The target is a DUF4183 domain-containing protein from an uncultured Caudovirales phage.

Target sequence: MAVFLSPFGGAGWQFFNNDGTVLWGGKIYTYAAGTNTPQATYTTSAGSIAHTNPIILNSAGRVSTGEIWLLSTSAYKFVLNTSADVLIATYDNVWGIGAAGGSEAITPIIYNATGTGSQTTFGLGSTPTNENLTNIYINGVYQQKNTYLLSGANLVFSTAPPVTSLIEVSFT

Starting minibinder sequence: DSKKEMMEQMIEQMKAIIEQLKKSDSPRSKSYLQIFEAMLKLMKTLMKMGDYDSPQVKHNKRFIRAYLSQ

Modelled complex:
Amino acid sequence: MAVFLSPFGGAGWQFFNNDGTVLWGGKIYTYAAGTNTPQATYTTSAGSIAHTNPIILNSAGRVSTGEIWLLSTSAYKFVLNTSADVLIATYDNVWGIGAAGGSEAITPIIYNATGTGSQTTFGLGSTPTNENLTNIYINGVYQQKNTYLLSGANLVFSTAPPVTSLIEVSFT
Amino acid sequence: DSKKEMMEQMIEQMKAIIEQLKKSDSPRSKSYLQIFEAMLKLMKTLMKMGDYDSPQVKHNKRFIRAYLSQ
């Protein structure tokens, strides 16, 4: 059974009542997306041991087994209730991270600059969301990731690009 | 001090992801947007409380890394 990590309610996620107190005994009901048909979630990446449904939050307002794993081919609806079954929130159409069910087109941003021979820090105008999808070229030559750092919206080279060099950055 | 800086960096990263998610109308993007907004709100609350060692921080870091790797 292939399962992917839930973006909702995993280990460390602390739930609260609307008044700000810890949601001791809170309930997470798990359904097939768009329905009230129960749909199992799993305690580990092995996908072998199902959570109870609802999942009962411990005295710290957390999922006691640590993680929520979702079936790879299915979307979920989560209903978060108090211990007294008063509705707090509903999260519908939830997919596990990396699950099939829709692709997202990512349009990269292209940044251009000219090297000065001394400047090492270049402002990209926005913060890259994924360092592994950032590609940097100096005069068309790919720069290995250990030659620079990304700090917020700043690109910082270990060695200043040569004067007149053409810097091109593709990032998301 | 360094834990506070890590949380500030995570908050900025979540803000960037939220802005990217707002550009899509797909149901998957809408559900991720709702979840990231909830995480951001919770992270801001933890920062205000000075709670830099919350298990929530570790969870958010793991989730962000998994999200960005897909």
């Amino acid at each position: 059974m292939a399962v992917f990590l839930s973006p909702f309610g995993g280990a460390g996620w602390q739930f609260f009542n609307n008044d700000g107190t810890v949601l001791w005994g809170g309930k997470i009901y798990t359904y097939a997306a768009g329905t009230n048909t129960p749909q199992a979630t799993y305690t580990t990446s092995a996908g072998s041991i199902a959570h109870t449904n609802p999942i009962i939050l411990n005295s710290a307002g957390r999922v006691s087994t640590g993680e929520i794993w979702l079936l790879s081919t299915s979307a979920y609806k989560f209903v978060l209730n108090t211990s007294a079954d008063v509705l707090i929130a509903t999260y519908d159409n939830v997919w596990g991270i990396g699950a099939a069910g829709g692709s997202e087109a990512i349009t990269p941003i292209i940044y251009n600059a000219t090297g000065t021979g001394s400047q090492t820090t270049f402002g990209l105008g926005s913060t890259p969301t994924n360092e592994n999808l950032t590609n940097i070229y100096i005069n068309g030559v790919y720069q290995q990731k250990n030659t620079y750092l990304l700090s917020g919206a700043n690109l910082v080279f270990s060695t200043a690009p040569p004067v007149t060099s053409l810097i091109e950055v593709s990032f998301t | 001090d360094s834990k506070k800086e890590m949380m500030e960096q995570m908050i900025e990263q979540m803000k960037a992801i939220i802005e990217q998610l707002k550009k899509s109308d797909s149901p998957r993007s809408k559900s991720y947007l709702q979840i990231f907004e909830a995480m951001l709100k919770l992270m801001k609350t933890l920062m205000k409380m000075g709670d830099y060692d919350s298990p929530q921080v570790k969870h958010n870091k793991r989730f962000i890394r998994a999200y960005l790797s897909q």

All structures and effects described here are computed predictions, and none has been measured.

The first mutant carries arginine in place of the binder's Gln56, and it ranks lower than the starting design, which remains the reference. Gln56, in the third helix, lies against the target's Gly12 and Trp13 and hydrogen-bonds to the backbone from Gly12 to Gln14. With arginine the binder cannot be placed reliably, perhaps because a long cation fits poorly so near the target's Arg62.

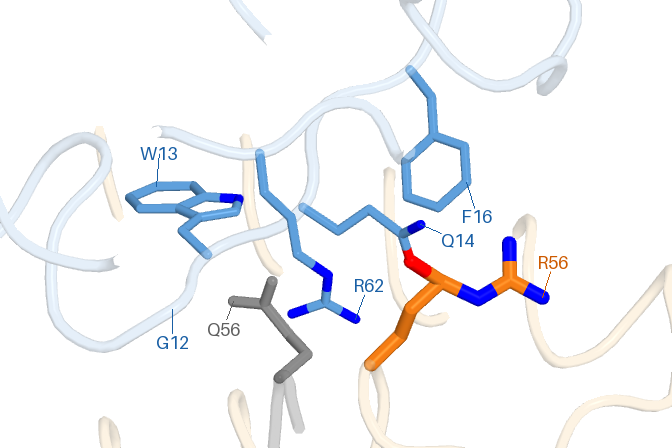
Arginine in place of Gln56 near the target's Gly12, Trp13, Gln14 and Arg62, with the old side chain gray, the new one orange and target residues blue. Only one of the repeated predictions is pictured each time, with dashes for its possible hydrogen bonds; the text goes by what most predictions agree on, which may be fewer bonds.

With methionine in place of Gln56 and isoleucine in place of Phe63, the predicted effect is positive. Met56 gives up glutamine's side-chain hydrogen bonds but keeps the backbone bond to the target's Gly12 and the contact with Trp13. Ile63, also in the third helix, adds the target's Leu5 to the Pro7 and Ile97 that phenylalanine reached. Both aliphatic side chains plausibly suit these nonpolar surfaces, though their contributions cannot be separated. This mutant becomes the reference.

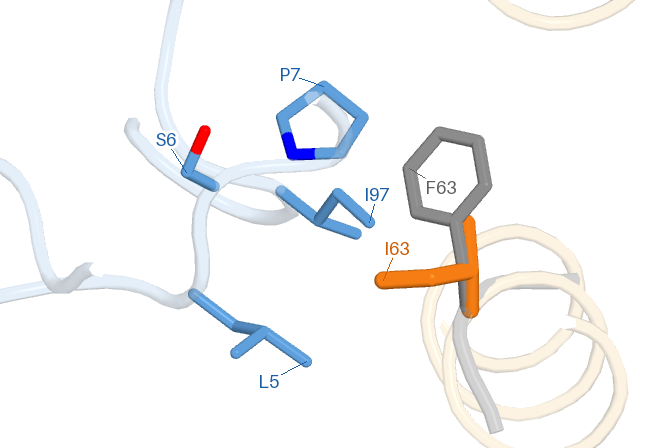
Isoleucine in place of Phe63, with the target's Leu5, Ser6, Pro7 and Ile97.

Glutamate in place of Ser31, lysine in place of Met56 and serine in place of Ala66 are together computed to be strongly unfavorable. No dependable complex emerges. In the reference, Ser31 of the second helix sits against the target's Asn93 and Val94, where glutamate may lack room, and Ala66 meets the target's Ile97. Lysine repeats the positive charge already tried at position 56, but any of the replacements could be responsible.

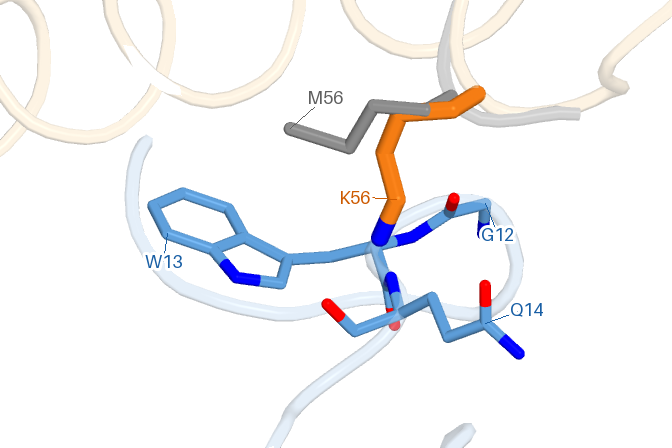
Lysine in place of Met56, laid onto the earlier design's pose, with the target's Gly12, Trp13 and Gln14.

The next mutant has leucine in place of Gln20, lysine in place of Arg28, alanine in place of Pro55 and methionine in place of Gln70. It ranks far lower, and its position on the target is uncertain. The original residues all touch the target: Gln20 at Thr129, Pro55 at Arg62 and Gln70 at the Gly98 backbone. Arg28, early in the second helix, rests on the target's Trp95 and hydrogen-bonds to the backbone of Gly96 and Ala99. Lysine keeps the charge but lacks the flat guanidinium group, which may be part of the cost.

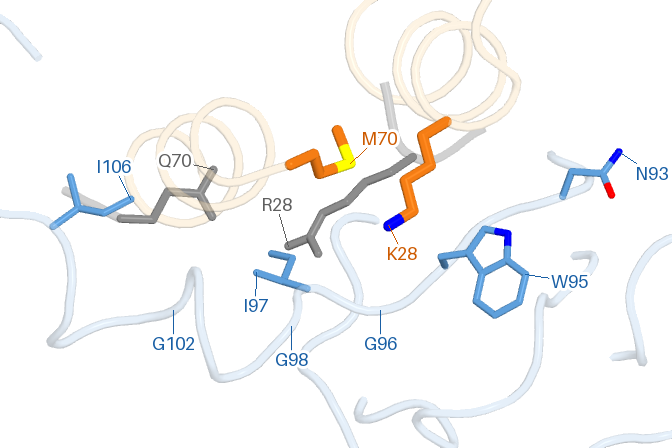
Lysine in place of Arg28 and methionine in place of Gln70, with the target's Trp95, Gly96, Gly98 and Ile106.

Combining aspartate in place of Ser24, lysine in place of Arg28, valine in place of Ile35 and phenylalanine in place of Ile63 gives a strongly negative predicted effect. Without a trustworthy complex, the causes can only be inferred. Aspartate puts a negative charge where a loop serine hydrogen-bonded to the target's Glu104. Valine shortens a second-helix side chain that reaches the target's Pro7, Phe8, Trp13, Tyr91 and Val94. Lysine again removes the guanidinium, while phenylalanine restores the starting residue.

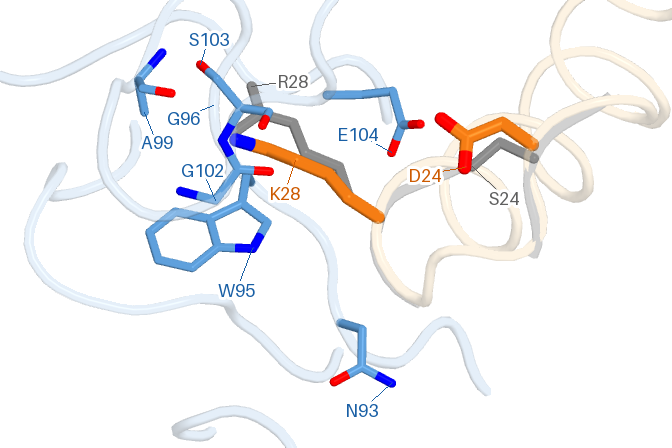
Lysine in place of Arg28 and aspartate in place of Ser24, laid onto the earlier design's pose, with the target's Trp95, Gly96, Ala99 and Glu104.

Methionine in place of Leu68 leaves the ranking essentially unchanged. Near the end of the third helix, leucine touches the target's Thr129 and Asn130, whereas methionine touches only Thr129. This site appears to accept either nonpolar side chain, and the reference keeps leucine.

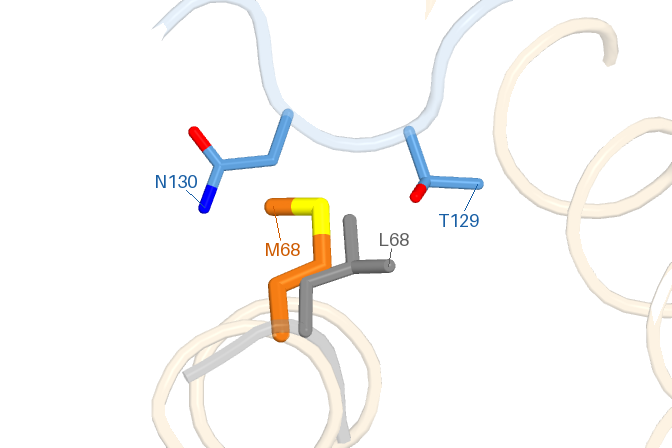
Methionine in place of Leu68, with the target's Thr129 and Asn130.

A mutant with histidine in place of Pro27 and valine in place of Arg28 ranks lower. Histidine only grazes the target's Asn93, against which proline rested. Valine still meets the target's Trp95, but it cannot donate arginine's hydrogen bonds to the Gly96 and Ala99 backbone. Nonpolar contact alone may be insufficient at position 28, although histidine could share the blame.

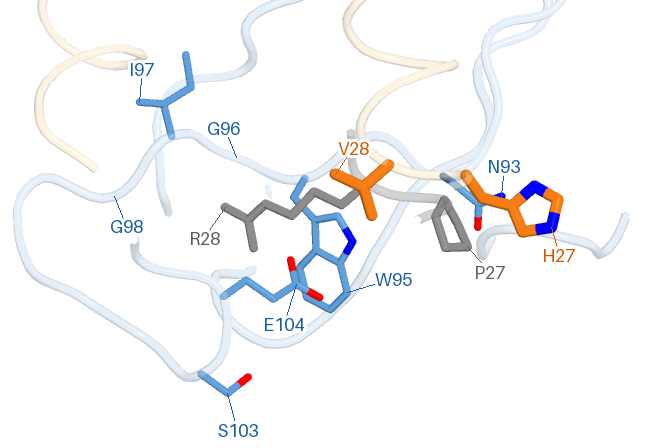
Valine in place of Arg28 and histidine in place of Pro27, with the target's Asn93, Trp95 and Gly96.

For valine in place of Ile17, lysine in place of Ser29 and tyrosine in place of Ile63, the predicted effect is negative. The shorter valine, in the first helix, loses the target's Thr129, and lysine makes no lasting contact despite the nearby Glu104 of the target. Tyr63 keeps the target's Leu5 and Pro7 and hydrogen-bonds to the Gly10 backbone, but leaves Ile97. The binder shifts, and the new bonds apparently fail to offset the losses.

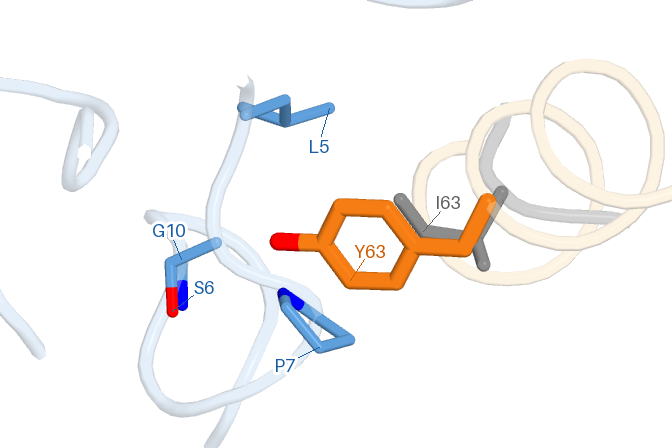
Tyrosine in place of Ile63, with the old binder laid onto the new pose and the target's Leu5, Ser6, Pro7 and Gly10.

Asparagine in place of Ser31, alone, is computed to be strongly unfavorable. Serine fits against the target's Asn93 and Val94 and hydrogen-bonds to the Asn93 backbone, whereas the mutant finds no convincing binding mode. Together with the glutamate result, this suggests that the helix passes too close to the target's strand to admit a larger polar residue.

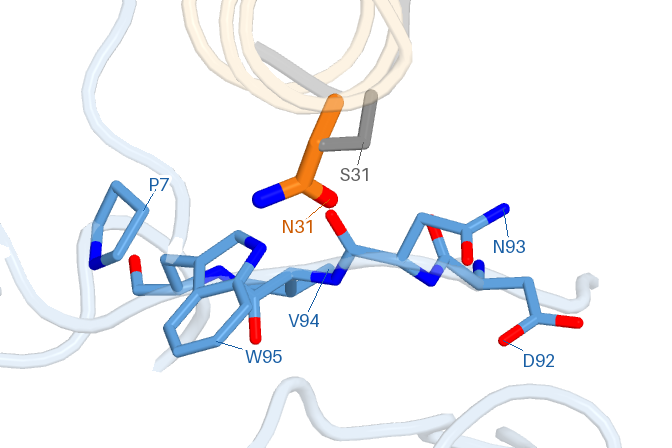
Asparagine in place of Ser31, laid onto the earlier design's pose, with the target's Asp92, Asn93 and Val94.

Leucine in place of Pro27, alanine in place of Ser31 and leucine in place of Ala38 yield a mutant that ranks higher. Ala31 stays against the target's Asn93 and Val94 without serine's hydrogen bond, so small size seems to matter more than polarity. Leu27 and Leu38 keep their predecessors' target partners, Asn93 and Trp13 respectively, and may cover them more fully. These second-helix replacements pass together into the new reference.

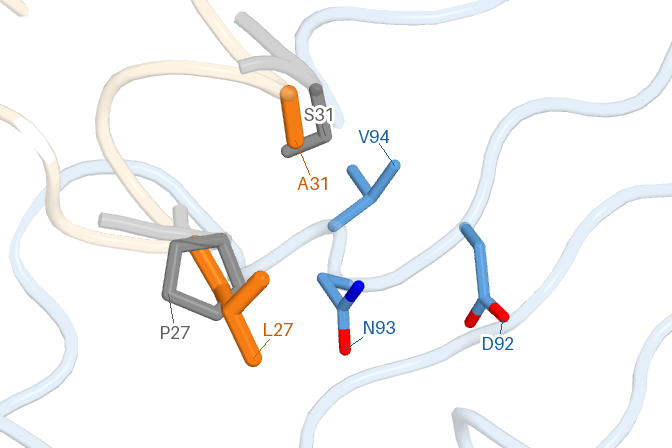
Alanine in place of Ser31 and leucine in place of Pro27, with the target's Asp92, Asn93 and Val94.

The following mutant has leucine in place of Met6, lysine in place of Tyr32, isoleucine in place of Thr45 and alanine in place of Ser69. Its predicted effect is positive. Positions 6 and 69 make no persistent target contact before or after. Lys32 abandons tyrosine's contacts with the target's Pro7, Trp95 and Gly96, while Ile45 reaches the target's Phe16, which threonine did not. As the binder shifts, its Met49 also meets Phe16 and its Leu38 gains Phe8 and Tyr91. Wider coverage of these aromatic rings may explain the gain, and the whole set is carried forward.

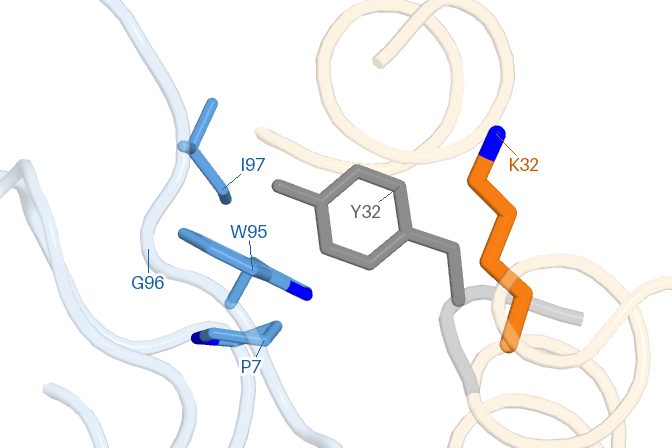
Lysine in place of Tyr32, with the target's Pro7, Trp95, Gly96 and Ile97.

With asparagine in place of Gln34 and leucine in place of Ile35, the design ranks far lower. Asn34 still touches the target's Tyr91, but Leu35 loses that residue while keeping Pro7, Phe8 and Val94. The binder moves, and its Met56 loses the backbone hydrogen bond to the target's Gly12. Small changes of shape in the second helix may thus disturb the seating of the third.

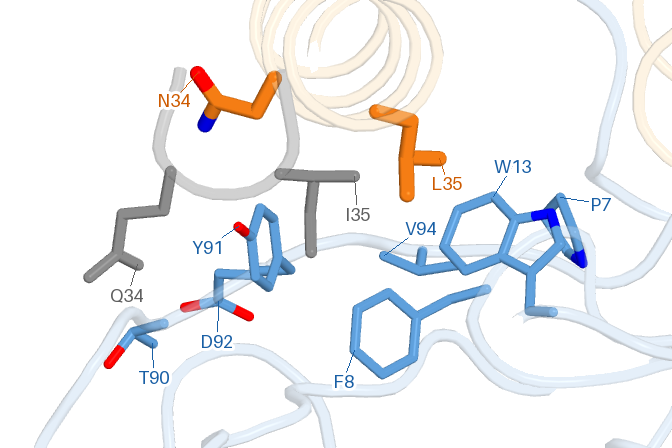
Leucine in place of Ile35 and asparagine in place of Gln34, with the target's Pro7, Phe8, Tyr91 and Val94.

Phenylalanine in place of Leu38, valine in place of Met49 and methionine in place of Arg65 are jointly computed to be strongly unfavorable. Phe38 keeps the target's Trp13 but exchanges Phe8 and Tyr91 for Phe15, and Val49 falls short of Phe16. Position 65 has no stable contact either way. In the shifted complex, the binder's Ile35 also loses Phe8 and Tyr91, and its Ile45 loses Phe16. A bulkier ring at 38 and a shorter side chain at 49 could each loosen the fit.

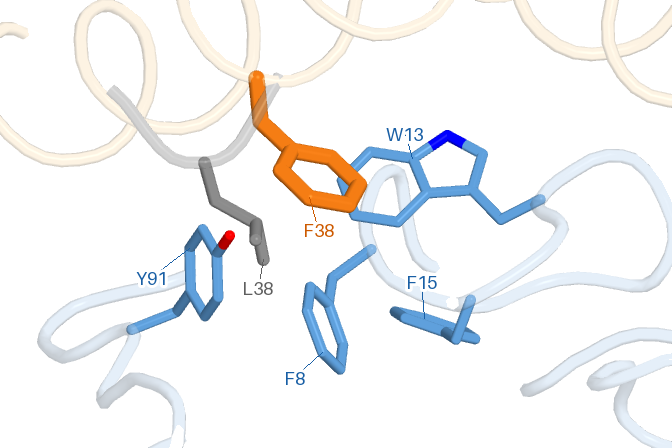
Phenylalanine in place of Leu38, with the target's Phe8, Trp13, Phe15 and Tyr91.

Serine in place of Leu42 ranks higher and becomes the reference. Both side chains touch the target's Trp13 from the second helix, so the local contacts do not explain the gain. The smaller residue may let the binder settle differently: in the first helix, Ala16, Ile17 and Lys23 now meet the target's Thr127, Thr129 and Ile109, respectively. Meanwhile, the binder's Arg28 leaves Trp95, and its Ile35 leaves Pro7 and Tyr91.

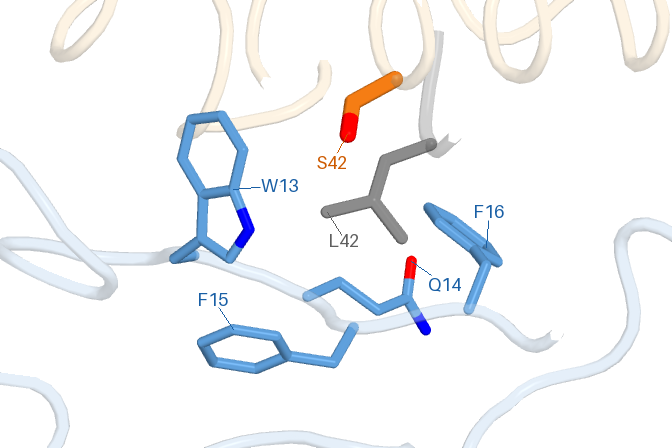
Serine in place of Leu42, with the target's Trp13, Gln14, Phe15 and Phe16.

The predicted effect of tyrosine in place of Ser26, glutamine in place of Arg28, leucine in place of Lys41 and leucine in place of Pro55 is strongly negative. No reliable arrangement is found. In the reference, Ser26 hydrogen-bonds to the target's Glu104, Arg28 to the Gly101 and Ser103 backbone, and Lys41 to Asn18, while Pro55 sits against Gly12. The mutant puts all of these at risk, and glutamine also removes a positive charge beside Glu104.

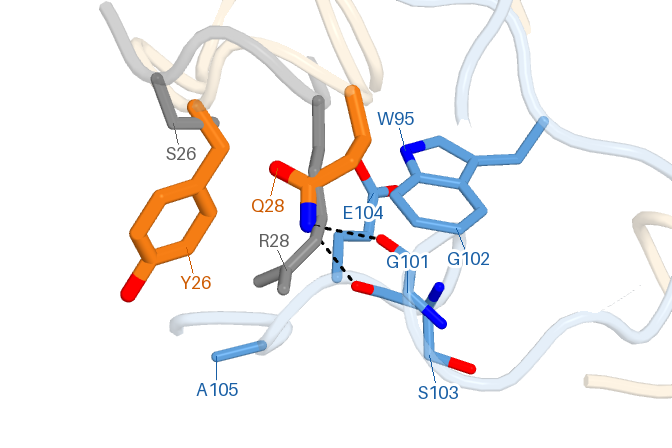
Glutamine in place of Arg28 and tyrosine in place of Ser26, with the target's Gly101, Gly102, Ser103 and Glu104.

Tyrosine in place of Lys32 restores the starting residue, and the mutant ranks lower. Lysine in the reference hydrogen-bonds to the target's Gly102 backbone. Tyrosine engages more of the target, touching Pro7, Trp95 and Ile97 and bonding to the backbone from Trp95 to Ile97. However, the binder's Ile17 loses Thr129, and its Lys23 and Arg28 lose hydrogen bonds to Ser126 and Gly101. A richer local interaction may therefore come at the expense of the overall fit, and lysine is retained.

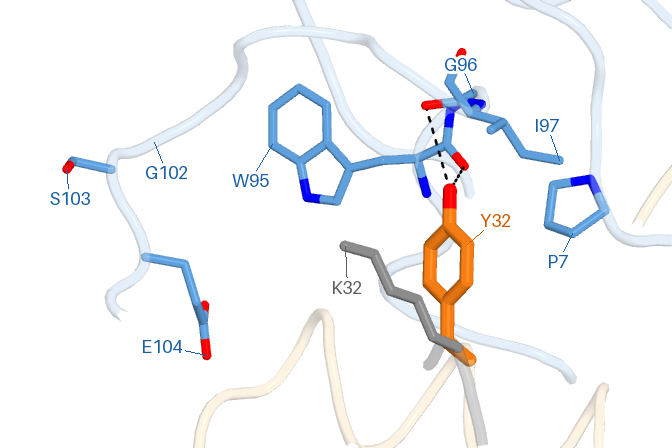
Tyrosine in place of Lys32, with the target's Pro7, Trp95, Gly96, Ile97 and Gly102.

The best design overall is the reference established by serine in place of Leu42. It ranks far higher than the start, its interface is predicted with confidence, and it carries Leu6, Leu27, Ala31, Lys32, Leu38, Ser42, Ile45, Met49 from the original sequence, Met56, Ile63 and Ala69.

Final sequence: DSKKELMEQMIEQMKAIIEQLKKSDSLRSKAKLQIFELMLKSMKILMKMGDYDSPMVKHNKRIIRAYLAQ

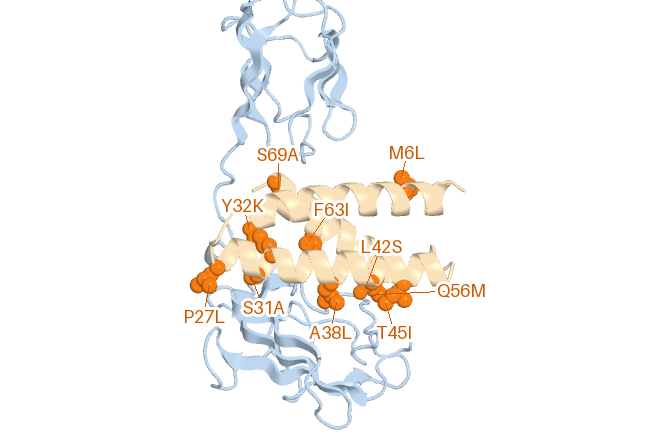
The final complex, with the target pale blue, the binder pale orange and the side chains that differ from the start as orange spheres.

The predictions favor a binder whose second helix presents aliphatic side chains to the target's aromatic residues: Ile35 and Leu38 at Phe8, Leu38 also at Trp13 and Tyr91, and Ile45 and Met49 at Phe16. From the third helix, Met56 and Ile63 add nonpolar contact with the target's Trp13 and Pro7, and the unvaried His59 hydrogen-bonds to the neighboring target backbone. Small residues are preferred at binder position 31, against the target's Asn93, and at 42, against Trp13. The target's stretch from Gly101 to Glu104 is best met by hydrogen-bond donors, namely the binder's Ser26, Arg28 and Lys32, while the first helix adds contacts around the target's Thr127 and Thr129.

The clearest things to avoid, each tested alone, are arginine at binder position 56, asparagine at 31 and, in the final arrangement, tyrosine at 32. Every mutant that replaces Arg28 or Ile35, or puts an aromatic ring at 38 or back at 63, also ranks lower, although always alongside other replacements. Throughout, the predictions appear to favor side chains that let the whole binder sit well over those that merely add local contacts.